User: A tyrosine on a strand of my target, nuclear transport factor 2 from Chytridiomycetes, meets the backbone of a 92-residue minibinder.

Target: MADVVSKGADGFVLTYYKLYDTQRHMLHKLYKEDAAILWNGNAFAGISSFKDSYLQLPPSVHEYQTYDAQQVGDSSILVVVTGAVKLGDQPQPRPFSQTFVLNPTIDADGKKVYLVGSDTFRFT

Starting binder: QRAERERRRAMEFIAFLEELVERRSSSSSSSSSSSSSSSLAVALASASPSSAYRLLSDLRSRDDDDGLSFFAAVLLDILVDIFEEERELSRQ

In silico complex, binder last:
Amino acid sequence: MADVVSKGADGFVLTYYKLYDTQRHMLHKLYKEDAAILWNGNAFAGISSFKDSYLQLPPSVHEYQTYDAQQVGDSSILVVVTGAVKLGDQPQPRPFSQTFVLNPTIDADGKKVYLVGSDTFRFT
Amino acid sequence: QRAERERRRAMEFIAFLEELVERRSSSSSSSSSSSSSSSLAVALASASPSSAYRLLSDLRSRDDDDGLSFFAAVLLDILVDIFEEERELSRQ
Repeated sequence: MADVVSKGADGFVLTYYKLYDTQRHMLHKLYKEDAAILWNGNAFAGISSFKDSYLQLPPSVHEYQTYDAQQVGDSSILVVVTGAVKLGDQPQPRPFSQTFVLNPTIDADGKKVYLVGSDTFRFT
Repeated sequence: QRAERERRRAMEFIAFLEELVERRSSSSSSSSSSSSSSSLAVALASASPSSAYRLLSDLRSRDDDDGLSFFAAVLLDILVDIFEEERELSRQ
């Protein structure tokens, strides 16, 4: 229950930022196609429109500090992350907050999988 | 040059994922982290997806509540695409 949600969020956060920093062109696979995205106040409708934007950012190294997770609604998971990201060759990491809503779906084999349905990122 | 950087980044992700999956096994203390992380990296270097398929197929077949089981199908798709990209780079 709460432990299951916490373990799910832990696997997601570790994987998300590692994928972002090492295989960013694959990041869209973690998102629902119609995900609602807000990046520093800029809205994107769907992951395809957002992909062009984040691929243009410099190479990154994310160092998250903490995350919290809780169930919302019937089976969705809210994940709140705080940390810092180093962009390009800049020496100072920039602090950020990022909030995800992970929505369950069923894959081709009938197994439950979670994808990002909402993503809110802001430099703090 | 660009191909080598992409290979290195892919190896980094594969090694990370391999370590994460093996950490969740009940016998993770029986092997060193560097030994565990090198098996998929070796498979990537040889452009062989069989080790990646076994690892993710085991993850996908588990019906437990760990975090990677929630993403197994997506991770498998990502690994397949990484190996396909490596195969294409090797043909050039």

How does the binder sit?

Reply: Its fourth helix contacts that residue, target Tyr114, and runs past target Phe12, Met26 and Lys29. Its first helix lies against target Leu14 to Gln23. All structures and binding changes here are computed predictions, not measurements. Each step alters the reference, the best binder so far.

User: Do Phe13→Arg, Arg60→His, Ala73→Ser and Glu85→Arg weaken binding?

Reply: Yes, predicted binding falls sharply, with no reliable pose. In the reference, binder Phe13 rests against target Leu19, and Glu85 hydrogen-bonds to target His25. Arginine may suit neither spot, but the substitutions cannot be separated.

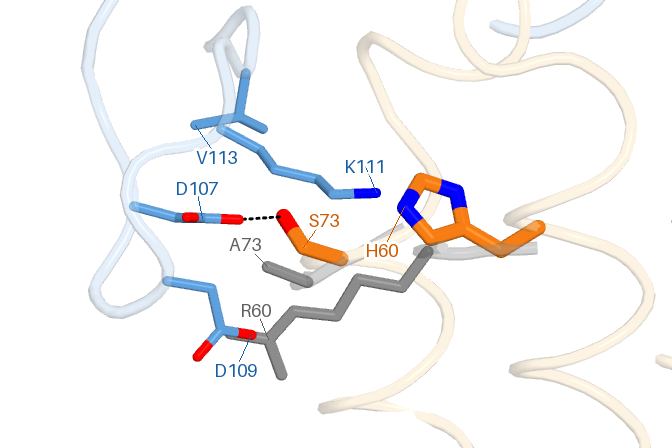
Arg60→His and Ala73→Ser near target Asp107, Asp109 and Val113, with old side chains gray, new ones orange and target residues blue. Only one of the repeated predictions is pictured each time, with dashes for its possible hydrogen bonds; the text counts only contacts that most of the models share.

User: Characterise the outcome of Phe16→Thr, Arg60→His and Ile82→Leu.

Reply: Predicted binding is essentially unchanged. Binder Thr16 keeps target Leu14 and Lys18 but loses Thr15, while Leu82 adds target Met26. His60 trades salt bridges with target Asp107 and Asp109 for a hydrogen bond to Asp107. Gains may offset losses.

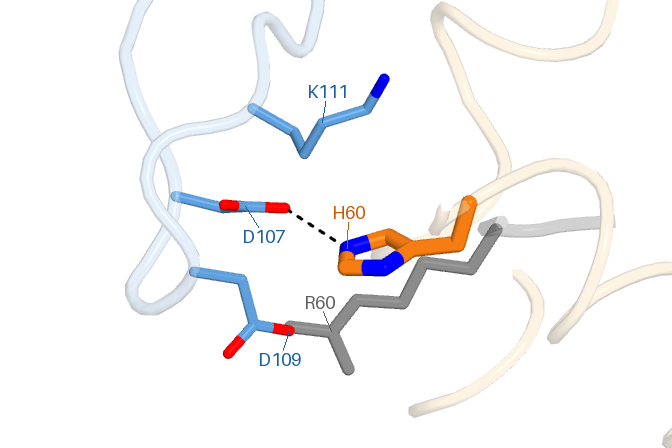
Arg60→His beside target Asp107, Asp109 and Lys111.

User: Do Phe16→Ser, Arg60→Lys, Gly67→Tyr and Phe71→Leu give better affinity than the reference?

Reply: No, expected affinity is far poorer, and placement is uncertain. Binder Gly67 lies close to target Lys7 and Gly8, where tyrosine might not fit, and the rings covering target Leu14 and Phe12 are gone.

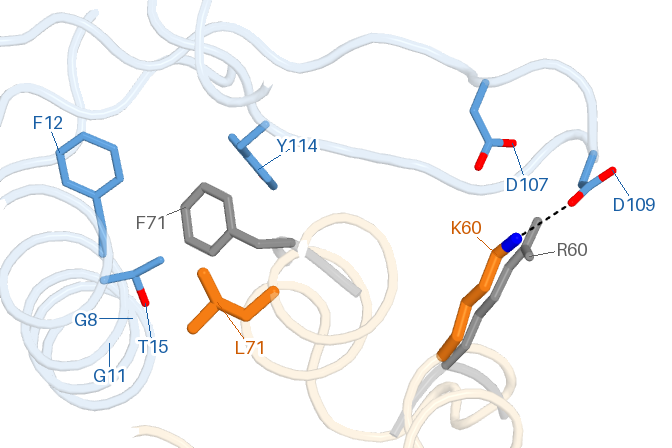
Arg60→Lys and Phe71→Leu with target Asp107, Asp109, Phe12 and Tyr114.

User: Is complex formation favoured by Arg24→Ala, Ile82→Leu and Arg87→Glu?

Reply: It is predicted to be about unaffected. Binder Leu82 again reaches target Met26, and position 87 stays clear of the target. Binder Arg24's salt bridge to target Asp10 disappears, so it seems dispensable.

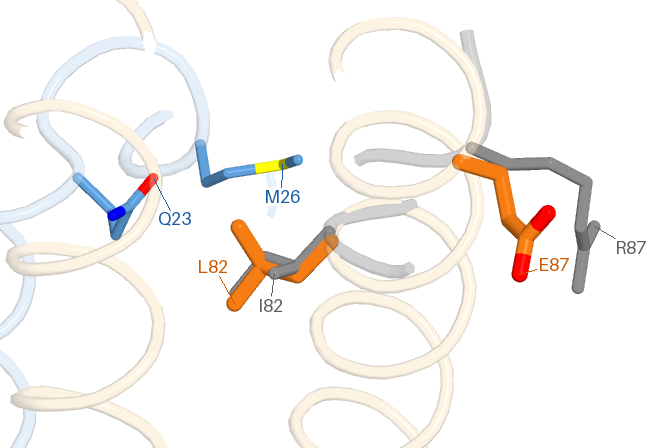
Ile82→Leu and Arg87→Glu, shown with target Gln23 and Met26.

User: Is binding weakened by Phe70→Pro, Ala73→Leu, Val74→Ala and Asp77→Ala?

Reply: Yes, greatly in the model, which finds no dependable pose. Proline lacks an amide hydrogen, possibly disrupting binder position 70's backbone hydrogen bond with target Tyr114. Binder Ala77 also cannot form a salt bridge with target Lys29.

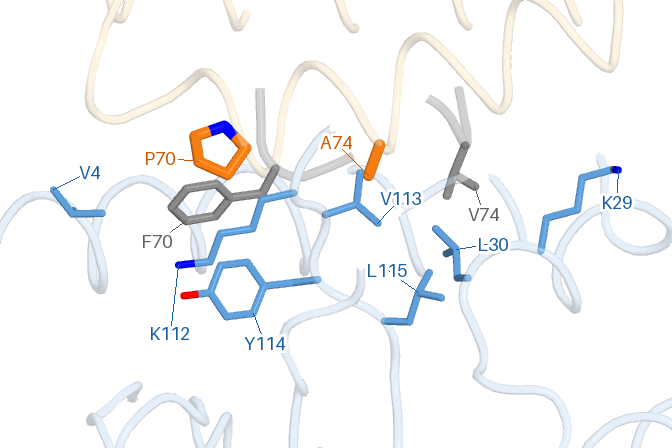
Phe70→Pro and Val74→Ala near target Tyr114, Lys29 and Leu30.

User: What comes of Phe16→Glu, Phe71→Ile and Val74→Trp?

Reply: Severely impaired binding is predicted, without a trustworthy pose. Tryptophan may be too large where binder Val74 meets target Lys29 and Leu30, and Glu16 puts charge by target Leu14. No single cause is established.

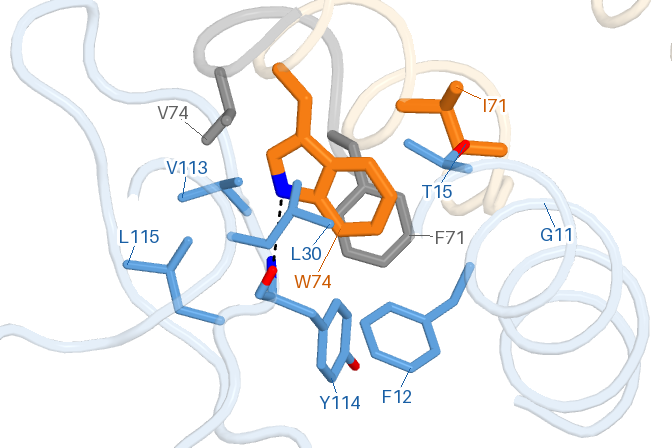
Val74→Trp and Phe71→Ile near target Leu30, Phe12 and Tyr114.

User: Would Ala10→Ser, Phe16→Ile, Gly67→Leu and Leu68→Thr improve on the reference's affinity?

Reply: No, computed affinity is much poorer, and the pose is unresolved. Binder positions 10 and 68 had little or no target contact. Crowding of target Gly8 by binder Leu67 is plausible, though position 16 changes too.

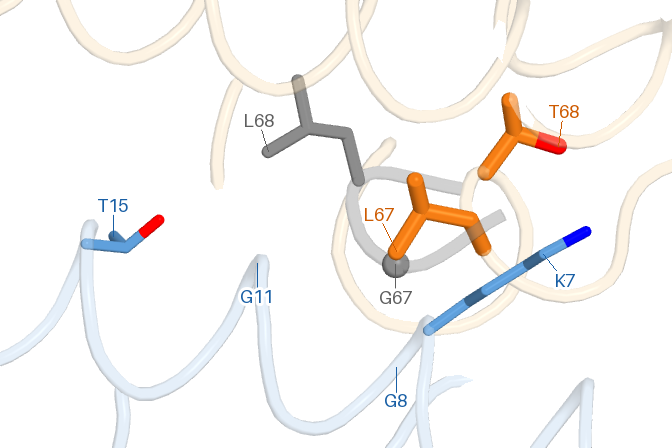
Gly67→Leu and Leu68→Thr near target Lys7, Gly8 and Gly11.

User: Do Phe70→Met, Ala73→Pro and Val74→Thr favour or disfavour the complex?

Reply: They favour it in the prediction, and this becomes the reference. Binder Met70 preserves the contacts with target Val4, Gly8 and Tyr114, backbone hydrogen bond included. Thr74, about valine's size, still meets target Lys29 and Leu30. Pro73 adds target Val113, a nonpolar contact that may help, although credit belongs to the set.

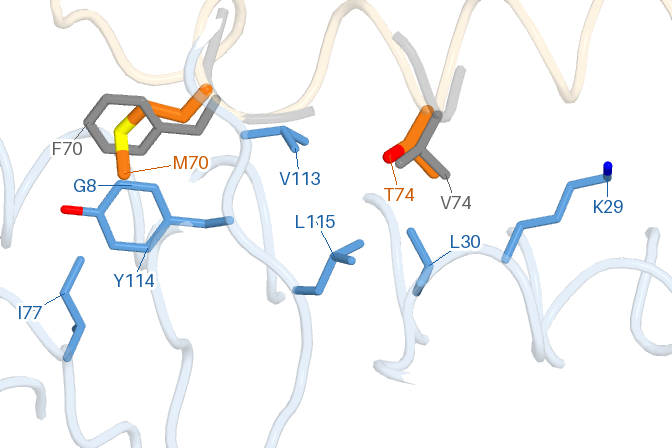
Phe70→Met and Val74→Thr with target Gly8, Tyr114, Lys29 and Leu30.

User: Do Glu12→Lys, Phe13→Leu, Ile82→Met and Glu85→His weaken binding?

Reply: Yes, the predicted loss is large, and no credible pose emerges. Binder Glu12 paired with target Lys18, which lysine should repel. Binder Phe13's ring and Glu85's carboxylate also go.

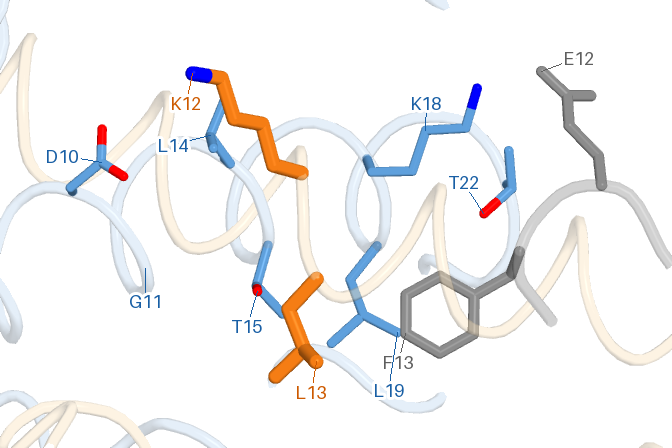
Phe13→Leu and Glu12→Lys, laid onto the earlier design's pose, near target Lys18, Leu19 and Thr22.

User: Characterise binding after Arg9→Ser, Arg60→Glu and Met70→Phe.

Reply: It is predicted to be impaired. Binder Ser9 still touches target Thr22, and Glu60 pairs with target Lys111 instead of the aspartates. Phe70 adds target Ile77, but binder Phe71 loses target Tyr114, so the neighbouring rings may compete for space.

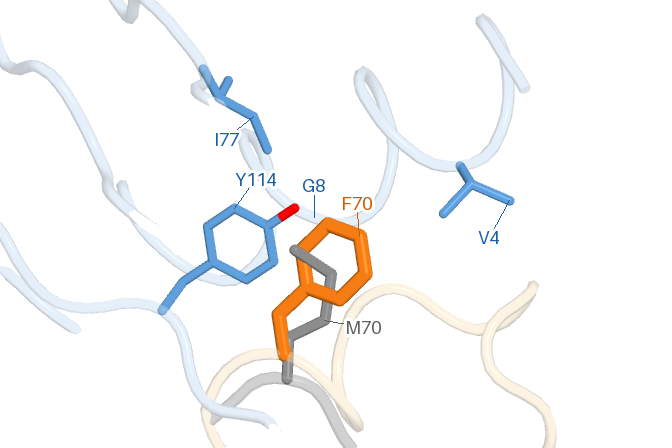
Met70→Phe among target Val4, Gly8, Ile77 and Tyr114.

User: Is affinity better with Glu6→His, Arg9→Leu, Phe16→Asp and Pro73→Met?

Reply: No, modelled affinity is far poorer, with no convincing placement. Binder Asp16 brings a short, charged side chain to target Leu14 and Thr15, probably a poor match, while the proline against target Val113 is also replaced.

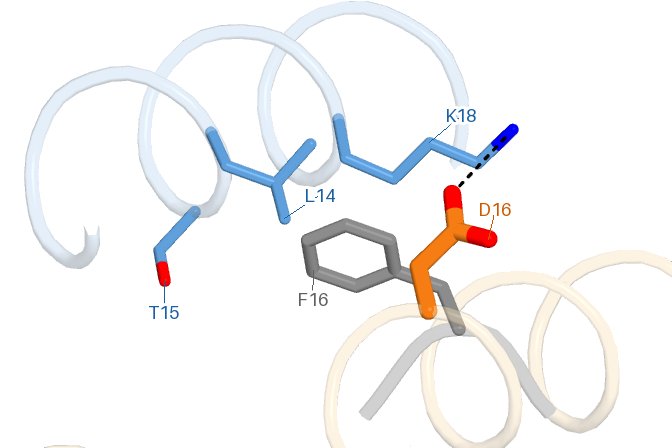
Phe16→Asp beside target Leu14, Thr15 and Lys18.

User: Is complex formation favoured by Phe16→Trp, Asp65→Ser, Phe71→Tyr and Glu85→Phe?

Reply: It is predicted to be strongly disfavoured. Binder Trp16 keeps its contacts, and Tyr71 gains a hydrogen bond to target Gly8's backbone. However, binder Ser65 loses a salt bridge to target Lys112, and Phe85 leaves target His25. Those losses may outweigh the gain.

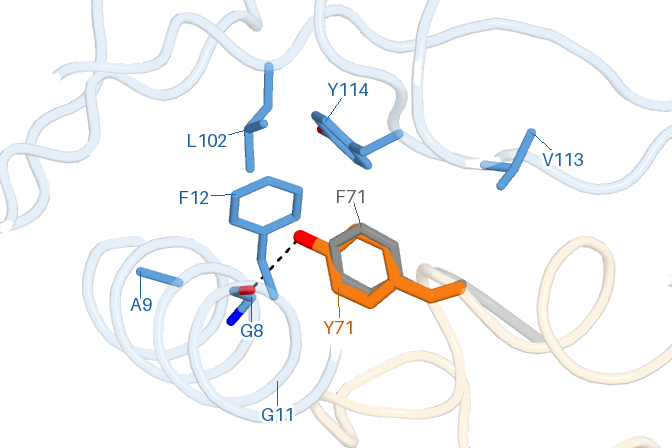
Phe71→Tyr near target Gly8, Gly11, Phe12 and Tyr114.

User: Do Gln1→Ser, Arg62→Ile, Phe71→Ile and Leu76→Val weaken binding?

Reply: No, they strengthen predicted binding, and all are carried into the new reference. Only binder Ile71 touches the target, keeping Phe12 and exchanging Gly8 and Tyr114 for Thr15. A compact hydrophobe may fit well here, though the other substitutions could act indirectly. Binder Arg60's salt bridges vanish, suggesting they are inessential.

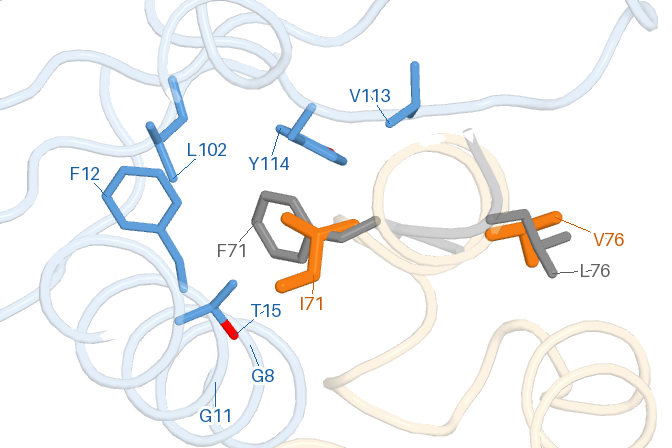
Phe71→Ile and Leu76→Val, shown with target Phe12, Thr15 and Tyr114.

User: How does binding fare with Ala3→Arg, Arg9→Ser and Val80→Arg?

Reply: It is about unchanged in the model. Neither new arginine engages the target, and binder Ser9 only grazes target Thr22, so Arg9's packing there probably matters little.

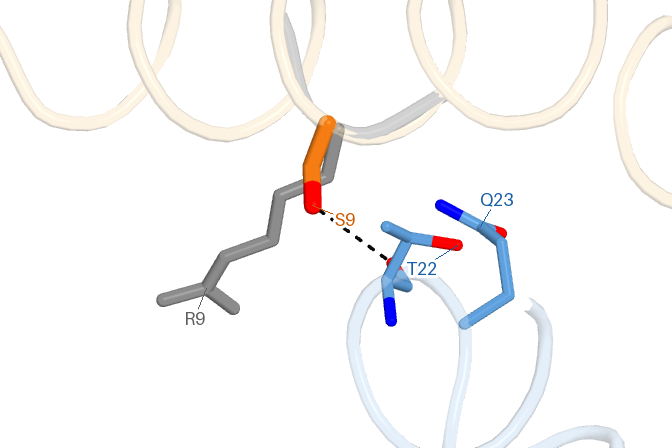
Arg9→Ser beside target Thr22 and Gln23.

User: Do Glu6→Leu, Asp64→Glu and Ile78→Ser beat the reference's affinity?

Reply: No, predicted affinity is far poorer. Binder Ile78 nestled among target Leu19, Met26 and Lys29, whereas serine loses Leu19 and merely brushes the others. Binder positions 6 and 64 had little or no contact, making this lost hydrophobic packing the likeliest cause.

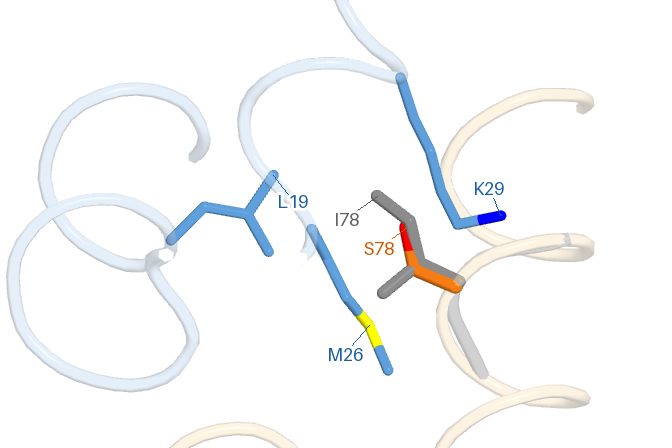
Ile78→Ser facing target Leu19, Met26 and Lys29.

User: Is the complex favoured or disfavoured by Arg23→Ala, Leu75→Ala, Ile78→Leu and Glu85→Tyr?

Reply: It is heavily disfavoured in the prediction. Binder Leu78 keeps isoleucine's partners, so its contacts do not explain the drop. Binder Tyr85 loses the hydrogen bond to target His25, and Ala75 and Ile71 both lose touch with target Thr15, any of which may contribute.

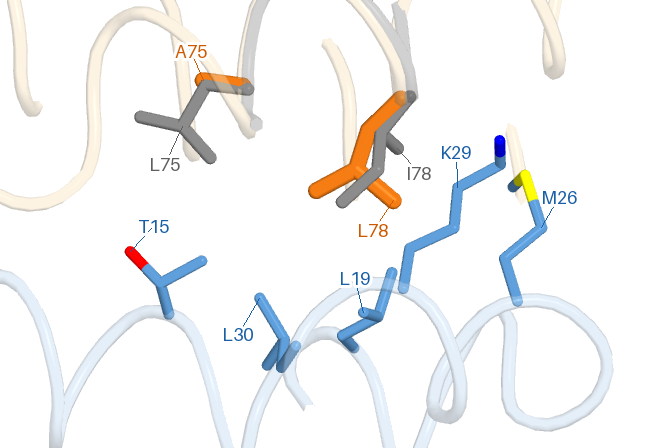
Ile78→Leu and Leu75→Ala near target Thr15, Leu19, Met26 and Lys29.

User: Which design is best overall?

Reply: The one combining Phe70→Met, Ala73→Pro and Val74→Thr with Gln1→Ser, Arg62→Ile, Phe71→Ile and Leu76→Val. It is predicted to bind far better than the start, with a confidently modelled interface.

Final binder: SRAERERRRAMEFIAFLEELVERRSSSSSSSSSSSSSSSLAVALASASPSSAYRLLSDLRSIDDDDGLSMIAPTLVDILVDIFEEERELSRQ

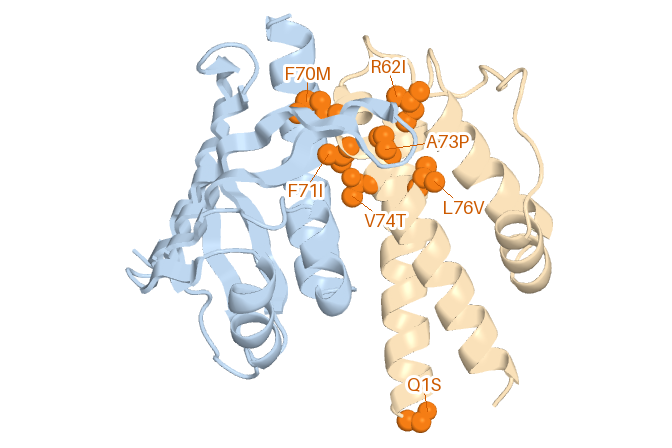
The final complex, with the target pale blue, the binder pale orange and side chains that differ from the start as orange spheres.

User: What does this target want from a binder?

Reply: The predictions favour modestly sized, uncharged side chains along the binder's fourth helix: Met70 with its backbone bonded to target Tyr114, Ile71 on target Phe12, Pro73 on target Val113, Thr74 on target Leu30, and Ile78 between target Leu19 and Met26. On the binder's first helix, Phe13 and Phe16 cover target Leu19 and Leu14, although threonine at 16 appears tolerable.

Around this core, the best design keeps acidic partners: binder Glu12 for target Lys18, Asp77 and Asp81 for target Lys29, and Glu85 for target His25. Binder positions 9, 24 and 60 look more forgiving.

The predictions argue against bulk at binder positions 67 and 74, acids at 16, lysine at 12, proline at 70, and replacing Ile78 or Glu85. Since substitutions always come in groups, each preference remains an inference.